# Shaping a nanobody against a Candidatus Omnitrophota protein

The target is a cytoplasmic protein from unclassified Candidatus Omnitrophota, possibly a single domain of it.

Target sequence: MVIGTLQLELRFHKPRSLKEKRVLLKSLTARIRKQFNVSIAELDGMDVWQRSRVAIAAVGRGRSSVNRNLDYVLDFIHEERQIEITKQQMELL

Starting nanobody, numbered sequentially along the chain: QVQLQESGGGLVQAGGSLRLSCAASGNIFSDSTNGWYRQAPGKEREFVAAILRSGSTNYADSVKGRFTISRDNAKNTVYLQMNSLKPEDTAVYYCASLGNGYWGQGTQVTVSS

Computed backbone of the complex, before any changes:
Amino acid sequence: MVIGTLQLELRFHKPRSLKEKRVLLKSLTARIRKQFNVSIAELDGMDVWQRSRVAIAAVGRGRSSVNRNLDYVLDFIHEERQIEITKQQMELL
Amino acid sequence: QVQLQESGGGLVQAGGSLRLSCAASGNIFSDSTNGWYRQAPGKEREFVAAILRSGSTNYADSVKGRFTISRDNAKNTVYLQMNSLKPEDTAVYYCASLGNGYWGQGTQVTVSS
Repeated sequence: MVIGTLQLELRFHKPRSLKEKRVLLKSLTARIRKQFNVSIAELDGMDVWQRSRVAIAAVGRGRSSVNRNLDYVLDFIHEERQIEITKQQMELL
Repeated sequence: QVQLQESGGGLVQAGGSLRLSCAASGNIFSDSTNGWYRQAPGKEREFVAAILRSGSTNYADSVKGRFTISRDNAKNTVYLQMNSLKPEDTAVYYCASLGNGYWGQGTQVTVSS
């Protein structure tokens, strides 16, 4: 059994308010939950409108499959034009 | 076991450039996200740059526009081109194969004014 974690700091380029950032983040996290077998939660930045820190976790039978799932999530987030990844940390347990 | 070995660190004047290399003993870079991290004395290790499995790249704000990560899968090597170096870039630089959990020993980069 392997548990993989991915911690990210995200910068949001377009929001002009905390409400707009929360809408974008909620949309992103919902789409991630829909498309990938992972758990995702906001860890920090709830009161800052241009940044957020999130954690993603995946469980699998092997290191390679867990790594691949987390890499797919990274690519999905990277393709979001309004969002930039400014910190990332991945660990497999 | 796979081992990662950094090279290319050293002493350089502010405004100068260095190219760090990270060679792997096995074919591990093409199937994972790879990255560079750095740690200055008395500070936490911090993210510098990552190259994703797809080839897409992410950078810390402090290095964006100055540093470039790249990967040569045929040589099992990841690079960090560091331009316009500043004294605050002084640190030990570590490469990592993040999805595989491998880390190098680190290479010292020192930027003098």

Every structure and every change in binding described here is a computer prediction, not a measurement.

## The CDR2 flanks and CDR3

Trial 1. What does Tyr59→Asn + Gly99→Leu do to the starting nanobody?

Prediction: Binding is greatly diminished. Tyr59 in CDR2 only grazes target Ile85 and Thr86, while Gly99 in CDR3 lies lightly against target Arg63, Asn67, Met90 and Leu92. The variant has no reliable binding position, so neither replacement can be singled out. The starting design remains the template, the best design so far and the basis for the next trial.

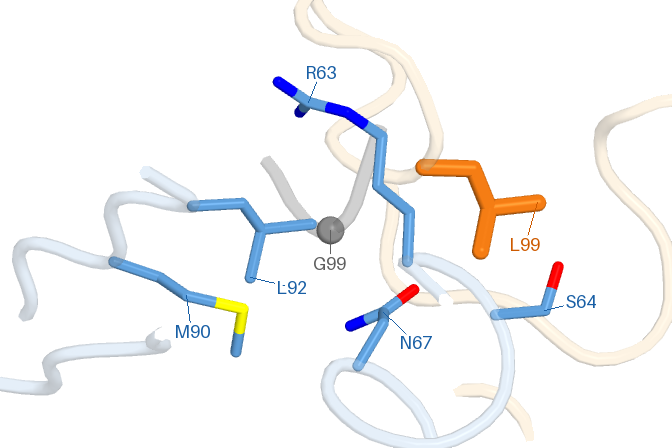
Gly99→Leu near target Arg63, Ser64, Asn67, Met90 and Leu92, with the old side chain gray, the new one orange and target residues blue. Dashes in these pictures mark polar contacts in a single prediction; some don't hold up in repeat predictions, and the text doesn't count them.

Trial 2. How does Asn100→Glu in CDR3 fare?

Prediction: Affinity is about the same. Asn100 hydrogen-bonds through its backbone to target Arg63, whereas glutamate bonds to target Asn67. Trading one polar contact for another may be an even exchange, and the template keeps Asn100.

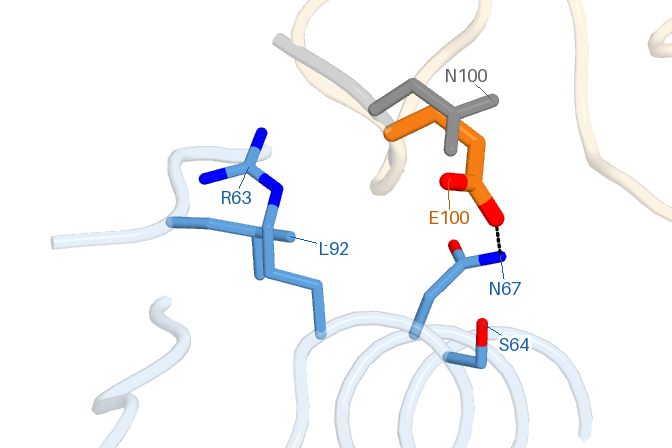
Asn100→Glu beside target Arg63, Ser64, Asn67 and Leu92.

Trial 3. What follows from Ala50→Ile + Thr57→Asp in CDR2?

Prediction: Affinity is far lower, and the pair is dropped. Ala50 rests against target Gln88, and Thr57 brushes target His78. Added bulk at 50 or a new charge at 57 could be responsible, but the variant's placement is too uncertain to tell.

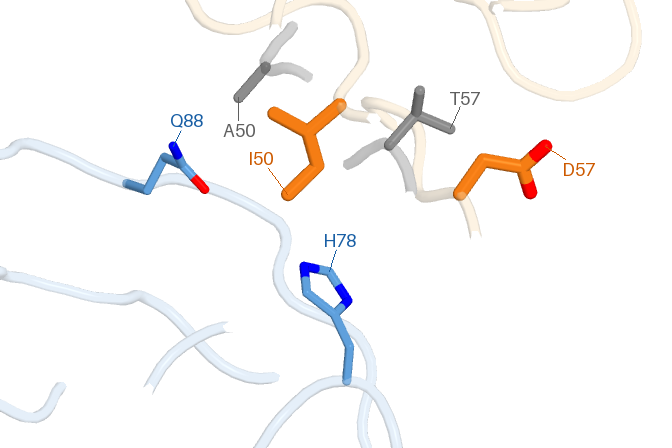
Ala50→Ile + Thr57→Asp with target His78 and Gln88.

Trial 4. What happens with Tyr59→Gly alone?

Prediction: Binding is essentially unchanged. Glycine skims target Ile85 and Thr86 just as tyrosine does, although framework Lys64 stops leaning on target Glu84. The aromatic ring apparently contributes little to this interface. The template stays as it is.

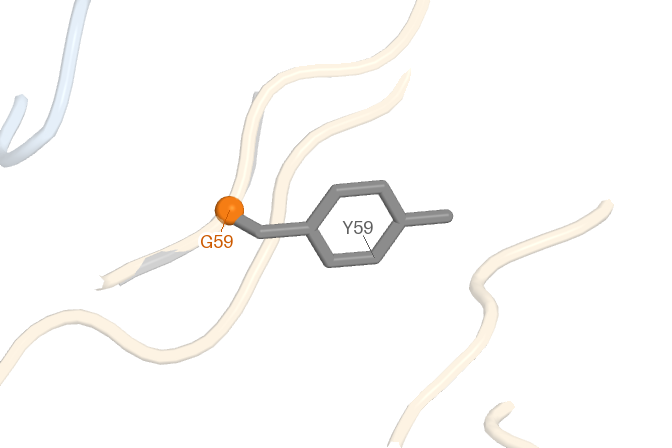
Tyr59→Gly, with no target residue near enough to be drawn.

Trial 5. What is the effect of Tyr59→Trp + Gly99→Ser?

Prediction: The pair sharply diminishes binding and is set aside. Both original residues touch the target only lightly, yet the variant cannot be placed dependably. As in trial 1, Gly99 gains a side chain. Its backbone flexibility may matter, but a partner replacement at 59 clouds both results.

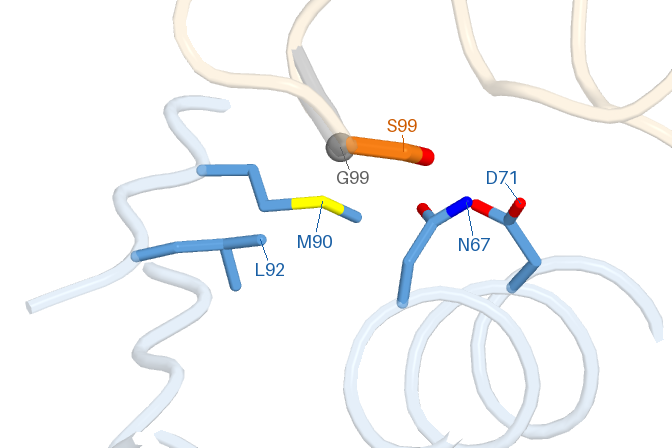
Gly99→Ser laid onto the template's pose, near target Asn67, Asp71, Met90 and Leu92.

Trial 6. Where does Leu98→Thr in CDR3 lead?

Prediction: Affinity is higher, and Thr98 enters the template. Leucine sits against target Met90, which the smaller, polar threonine hardly reaches. Framework Lys64 also loses its packing with target Glu84. These thinner contacts do not explain the gain.

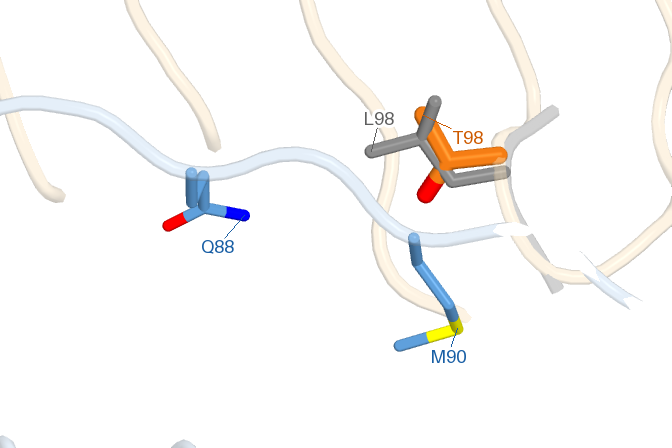
Leu98→Thr beside target Gln88 and Met90.

Trial 7. And Thr98→Arg at the same position?

Prediction: Binding falls steeply. Threonine's faint contact with target Met90 gives way to a complex with no trustworthy arrangement. A long, charged side chain may be hard to accommodate beside this nonpolar strand residue. Thr98 stays.

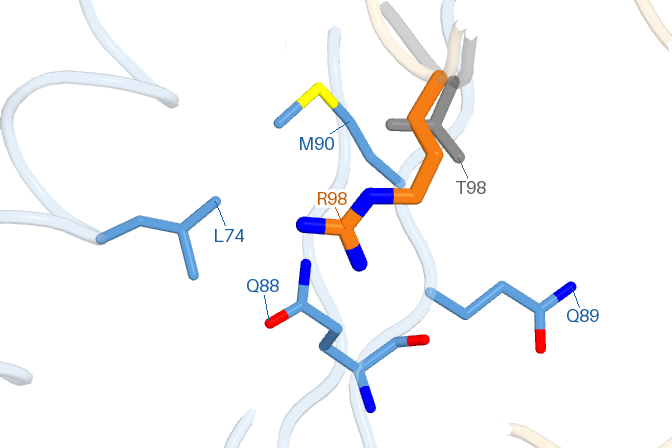
Thr98→Arg laid onto the template's pose, among target Leu74, Gln88, Gln89 and Met90.

## CDR2 and CDR3 along the target helix

Trial 8. What comes of Leu52→Pro + Ser54→Asn in CDR2?

Prediction: Affinity is much lower, leaving the template unchanged. Leu52 nestles against Leu74, Asp75 and His78 on the target helix, and Ser54 hydrogen-bonds to target Asp75. No convincing complex emerges for the variant. Proline could distort the loop, or asparagine could fit less well than serine.

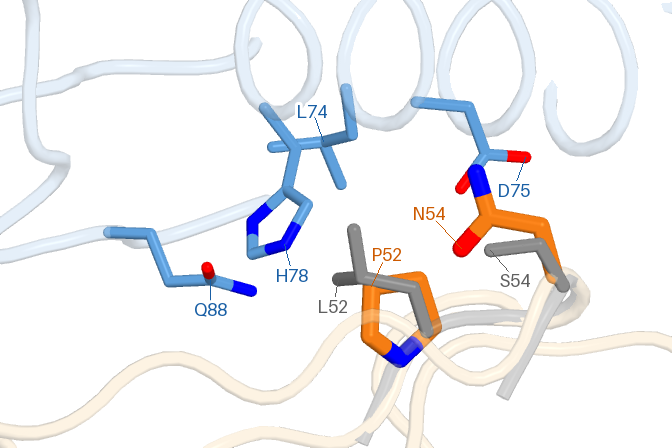
Leu52→Pro + Ser54→Asn laid onto the template's pose, with target Leu74, Asp75, His78 and Gln88.

Trial 9. How does binding respond to Arg53→Leu + Ser56→Thr in CDR2?

Prediction: The pair boosts binding, and both replacements join the template. Arg53 lies against target Asp71 and Tyr72 and forms a salt bridge with target Asp75. Leucine gives up that bridge, settles against target Asn67, Arg68 and Asp71, and makes a backbone hydrogen bond to Asp71. Thr56 keeps serine's contact with target His78 and adds a hydrogen bond to Asp75.

In CDR1, Thr33 gains hydrogen bonds to target Asn67 and contact with Met90, while losing its backbone bond to Asp71 and its contact with Leu74. Binder Ala50 leaves target Gln88. The loops seem to reseat along the helix, and the credit belongs to the pair.

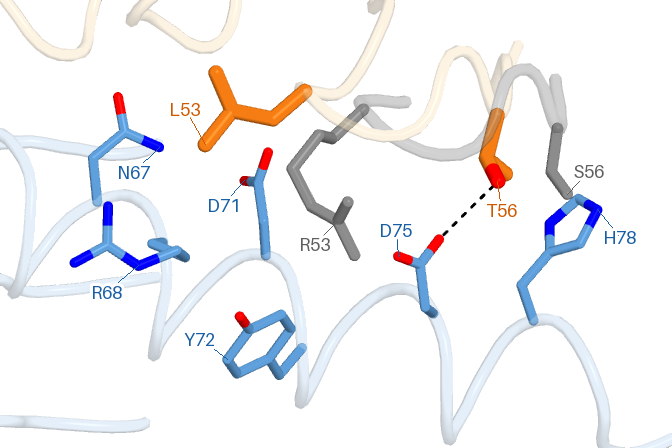
Arg53→Leu + Ser56→Thr with target Asn67, Arg68, Asp71, Tyr72, Asp75 and His78.

Trial 10. What does Thr56→Ser + Gly99→Leu bring?

Prediction: Affinity is lower, so neither is kept. Ser56 still bonds to target Asp75 but no longer rests on His78, perhaps for lack of threonine's methyl group. Leu99 retains the backbone bond that Gly99 now makes to target Arg63 and adds packing there. Framework Lys64 also comes close to the like-charged target Arg11. The extra contact at 99 evidently does not offset the pair's costs.

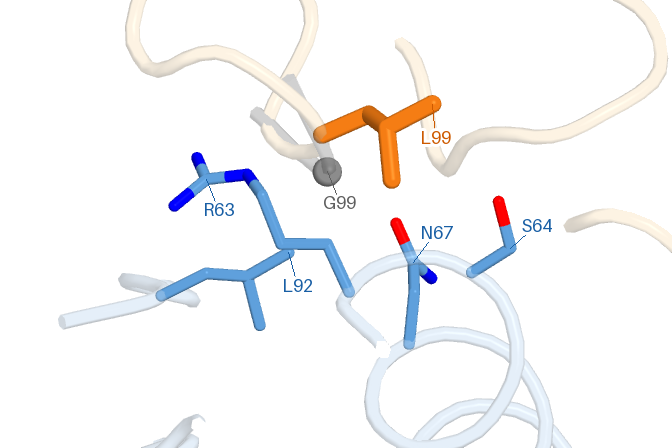
Gly99→Leu beside target Arg63, Ser64, Asn67 and Leu92.

## The three loops around target Asn67

Trial 11. What results from Ser32→Tyr in CDR1 + Gly101→Lys in CDR3?

Prediction: Binding gets a boost, and the template takes both. Ser32 just reaches target Asn67, whereas tyrosine spreads across target Arg63, Ser64, Asn67 and Leu92. Gly101 grazes target Arg63, and lysine makes no lasting contact. Binder Thr98 gains a backbone bond to Arg63 as Gly99 loses its own, and also bonds to Asn67 and meets Leu92. The contacts point toward the broad tyrosine ring, though this pair cannot separate the two effects.

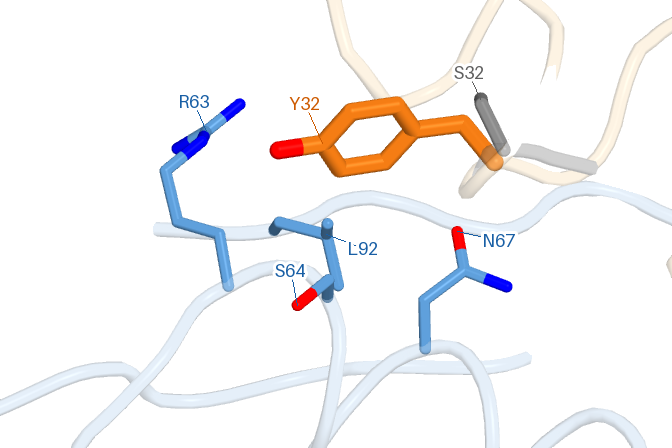
Ser32→Tyr with target Arg63, Ser64, Asn67 and Leu92.

Trial 12. What about Leu53→Arg + Thr56→Ser on this template?

Prediction: Restoring these original residues diminishes binding. Arg53 keeps leucine's contact with target Arg68 and its backbone bond to target Asp71, and adds a bond to the backbone of target Ser64. However, it brings positive charge close to Arg68 without recovering the Asp75 salt bridge. Ser56 loses target His78, and binder Tyr32 loses target Ser64. Repulsion and thinner packing may both contribute, and the template keeps Leu53 and Thr56.

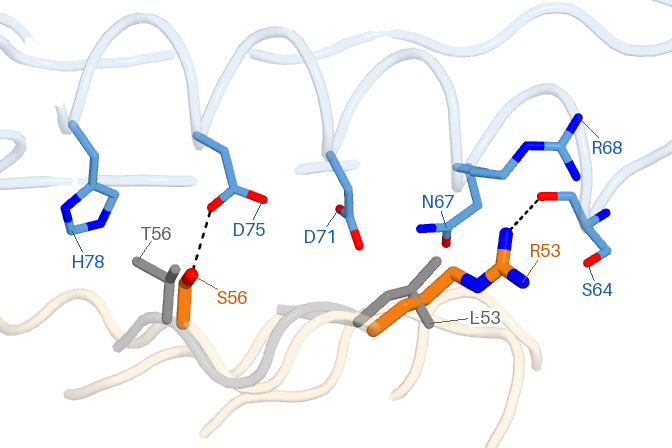
Leu53→Arg + Thr56→Ser with target Ser64, Asn67, Arg68, Asp71, Asp75 and His78.

Trial 13. How does Tyr32→Arg perform?

Prediction: Affinity drops a long way, so Tyr32 stays. Arginine only skims target Arg63, Ser64 and Asn67 and misses Leu92. Binder Asp31 gains a hydrogen bond to target Ser64, but Thr98 loses its backbone bond to Arg63. This isolated replacement suggests that a flexible, charged chain cannot supply the ring's broad surface.

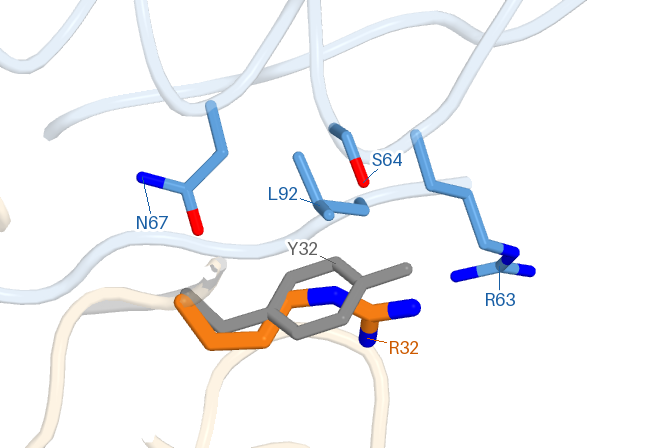
Tyr32→Arg near target Arg63, Ser64, Asn67 and Leu92.

Trial 14. What do Tyr32→Leu + Asn58→Val do together?

Prediction: They diminish binding severely and are discarded. Of tyrosine's target partners, leucine holds only Asn67, and the backbone bond from binder Thr98 to target Arg63 again disappears. In CDR2, Val58 preserves contact with target Ile85 but cannot make asparagine's hydrogen bonds to His78 and Gln88. Either loss could account for the decline.

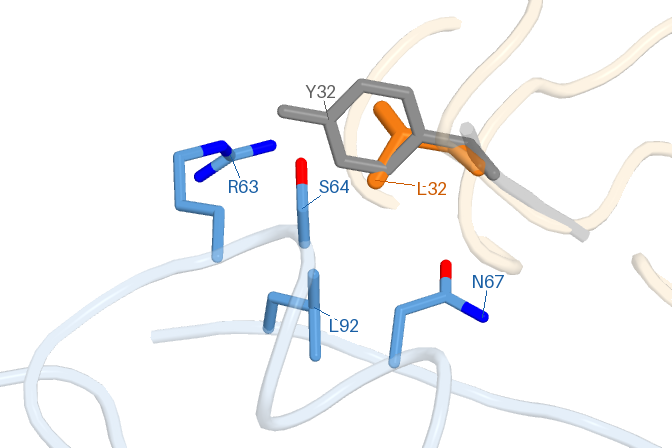
Tyr32→Leu near target Arg63, Ser64, Asn67 and Leu92.

Trial 15. What is the outcome of Asp31→Val in CDR1?

Prediction: Affinity holds roughly level. Aspartate brushes target Ser64 and Asn67, while valine sits more firmly against Ser64. A small contact at this seemingly peripheral position appears to count for little, and Asp31 remains in the template.

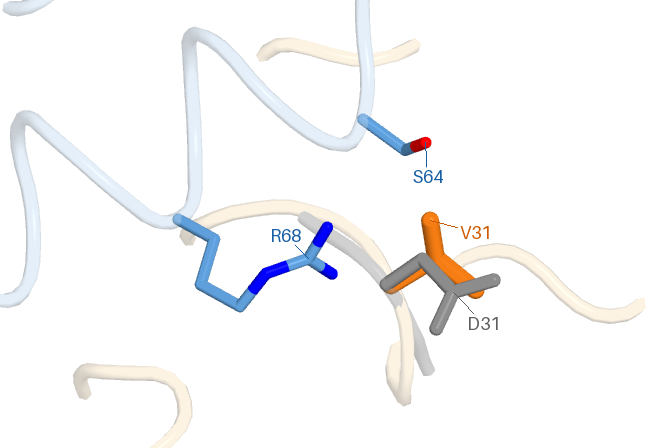
Asp31→Val beside target Ser64 and Arg68.

Trial 16. How does Thr33→Gln in CDR1 + Leu52→Tyr in CDR2 turn out?

Prediction: Affinity is far lower, and the template is retained. Thr33 hydrogen-bonds to target Asn67 and Asp71 and touches Met90, but glutamine holds no stable contact. Leu52 lies against target Asp71 and Leu74. Tyrosine instead covers Leu74, Asp75 and His78 and bonds to Gln88, while binder Asn58 adds a bond to the backbone of target Ile85. Losing the Thr33 network plausibly outweighs these gains, though the larger ring could also displace the loops.

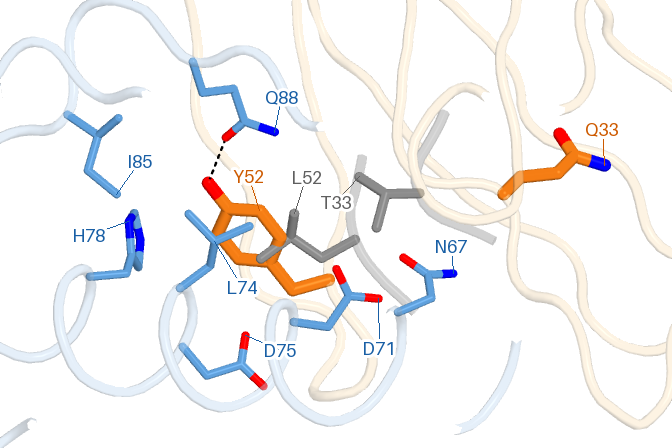
Thr33→Gln + Leu52→Tyr among target Asn67, Asp71, Leu74, Asp75, His78, Ile85 and Gln88.

Trial 17. What happens with Thr56→Ser + Thr98→Leu?

Prediction: Binding is diminished, and both threonines stay. Ser56 again keeps target Asp75 but loses His78. Thr98 bonds to target Arg63 and Asn67 and lies against Met90 and Leu92, whereas leucine merely grazes Leu92. Binder Thr33 also loses Met90. The result agrees with the preference for threonine in trial 6, but position 56 may share the cost.

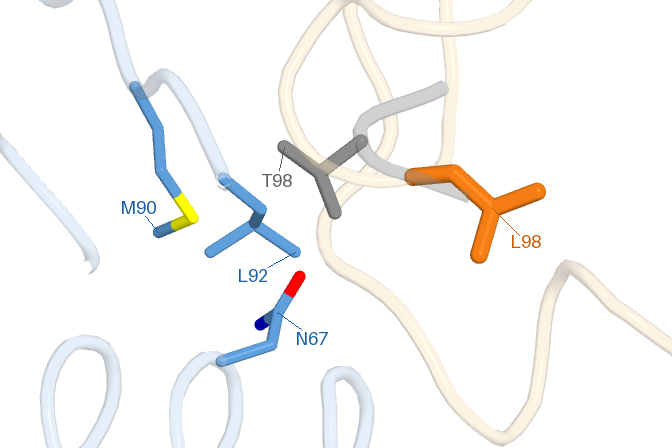
Thr98→Leu near target Asn67, Met90 and Leu92.

## The whole interface

The best design is the template from trial 11, carrying Ser32→Tyr + Arg53→Leu + Ser56→Thr + Leu98→Thr + Gly101→Lys. Its predicted affinity is far higher than that of the starting nanobody, and its interface is modelled with confidence.

Final sequence: QVQLQESGGGLVQAGGSLRLSCAASGNIFSDYTNGWYRQAPGKEREFVAAILLSGTTNYADSVKGRFTISRDNAKNTVYLQMNSLKPEDTAVYYCASTGNKYWGQGTQVTVSS

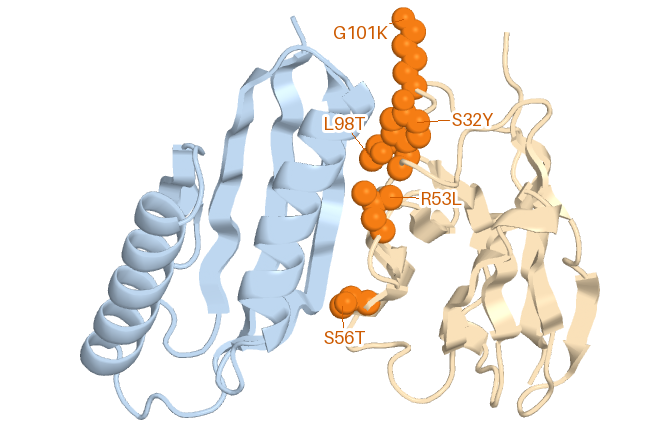
The whole final complex, with the target pale blue, the binder pale orange and the side chains that differ from the start as orange spheres.

## What this target wants from a binder

Where the target's helix residues Arg63, Ser64 and Asn67 meet strand residues Met90 and Leu92, the predictions favor a broad aromatic side chain at binder position 32 and compact hydroxyl-bearing residues at 33 and 98. Tyr32 covers the surface, while both threonines combine hydrogen bonding with nonpolar contact. The preferences at 32 and 98 have support from single replacements, whereas that at 33 is inferred from a pair.

Further along the helix, they favor leucines at binder 52 and 53, against target Arg68, Asp71 and Leu74, with Ser54 and Thr56 bonding to target Asp75. Thr56 also reaches target His78. Every return to Ser56 loses that contact and lowers predicted affinity, though always alongside another replacement. Binder Asn58 links His78 to target Gln88 through its polar side chain.

The framework holds the target's strands, although these positions go untested. Binder Tyr37 bonds to the backbone of Gln88, Phe47 covers Thr86 through Gln88, and Asp61 and Lys64 form salt bridges with target Arg11 and Glu84, respectively.

The predictions argue against arginine at binder 32 or 98 and, less directly, at 53 near target Arg68. Paired trials also counsel caution over proline at 52, bulk at 50, loss of hydrogen bonding at 58 and any side chain at 99. Val31, Gly59 and Glu100 are tolerated but offer no clear predicted gain.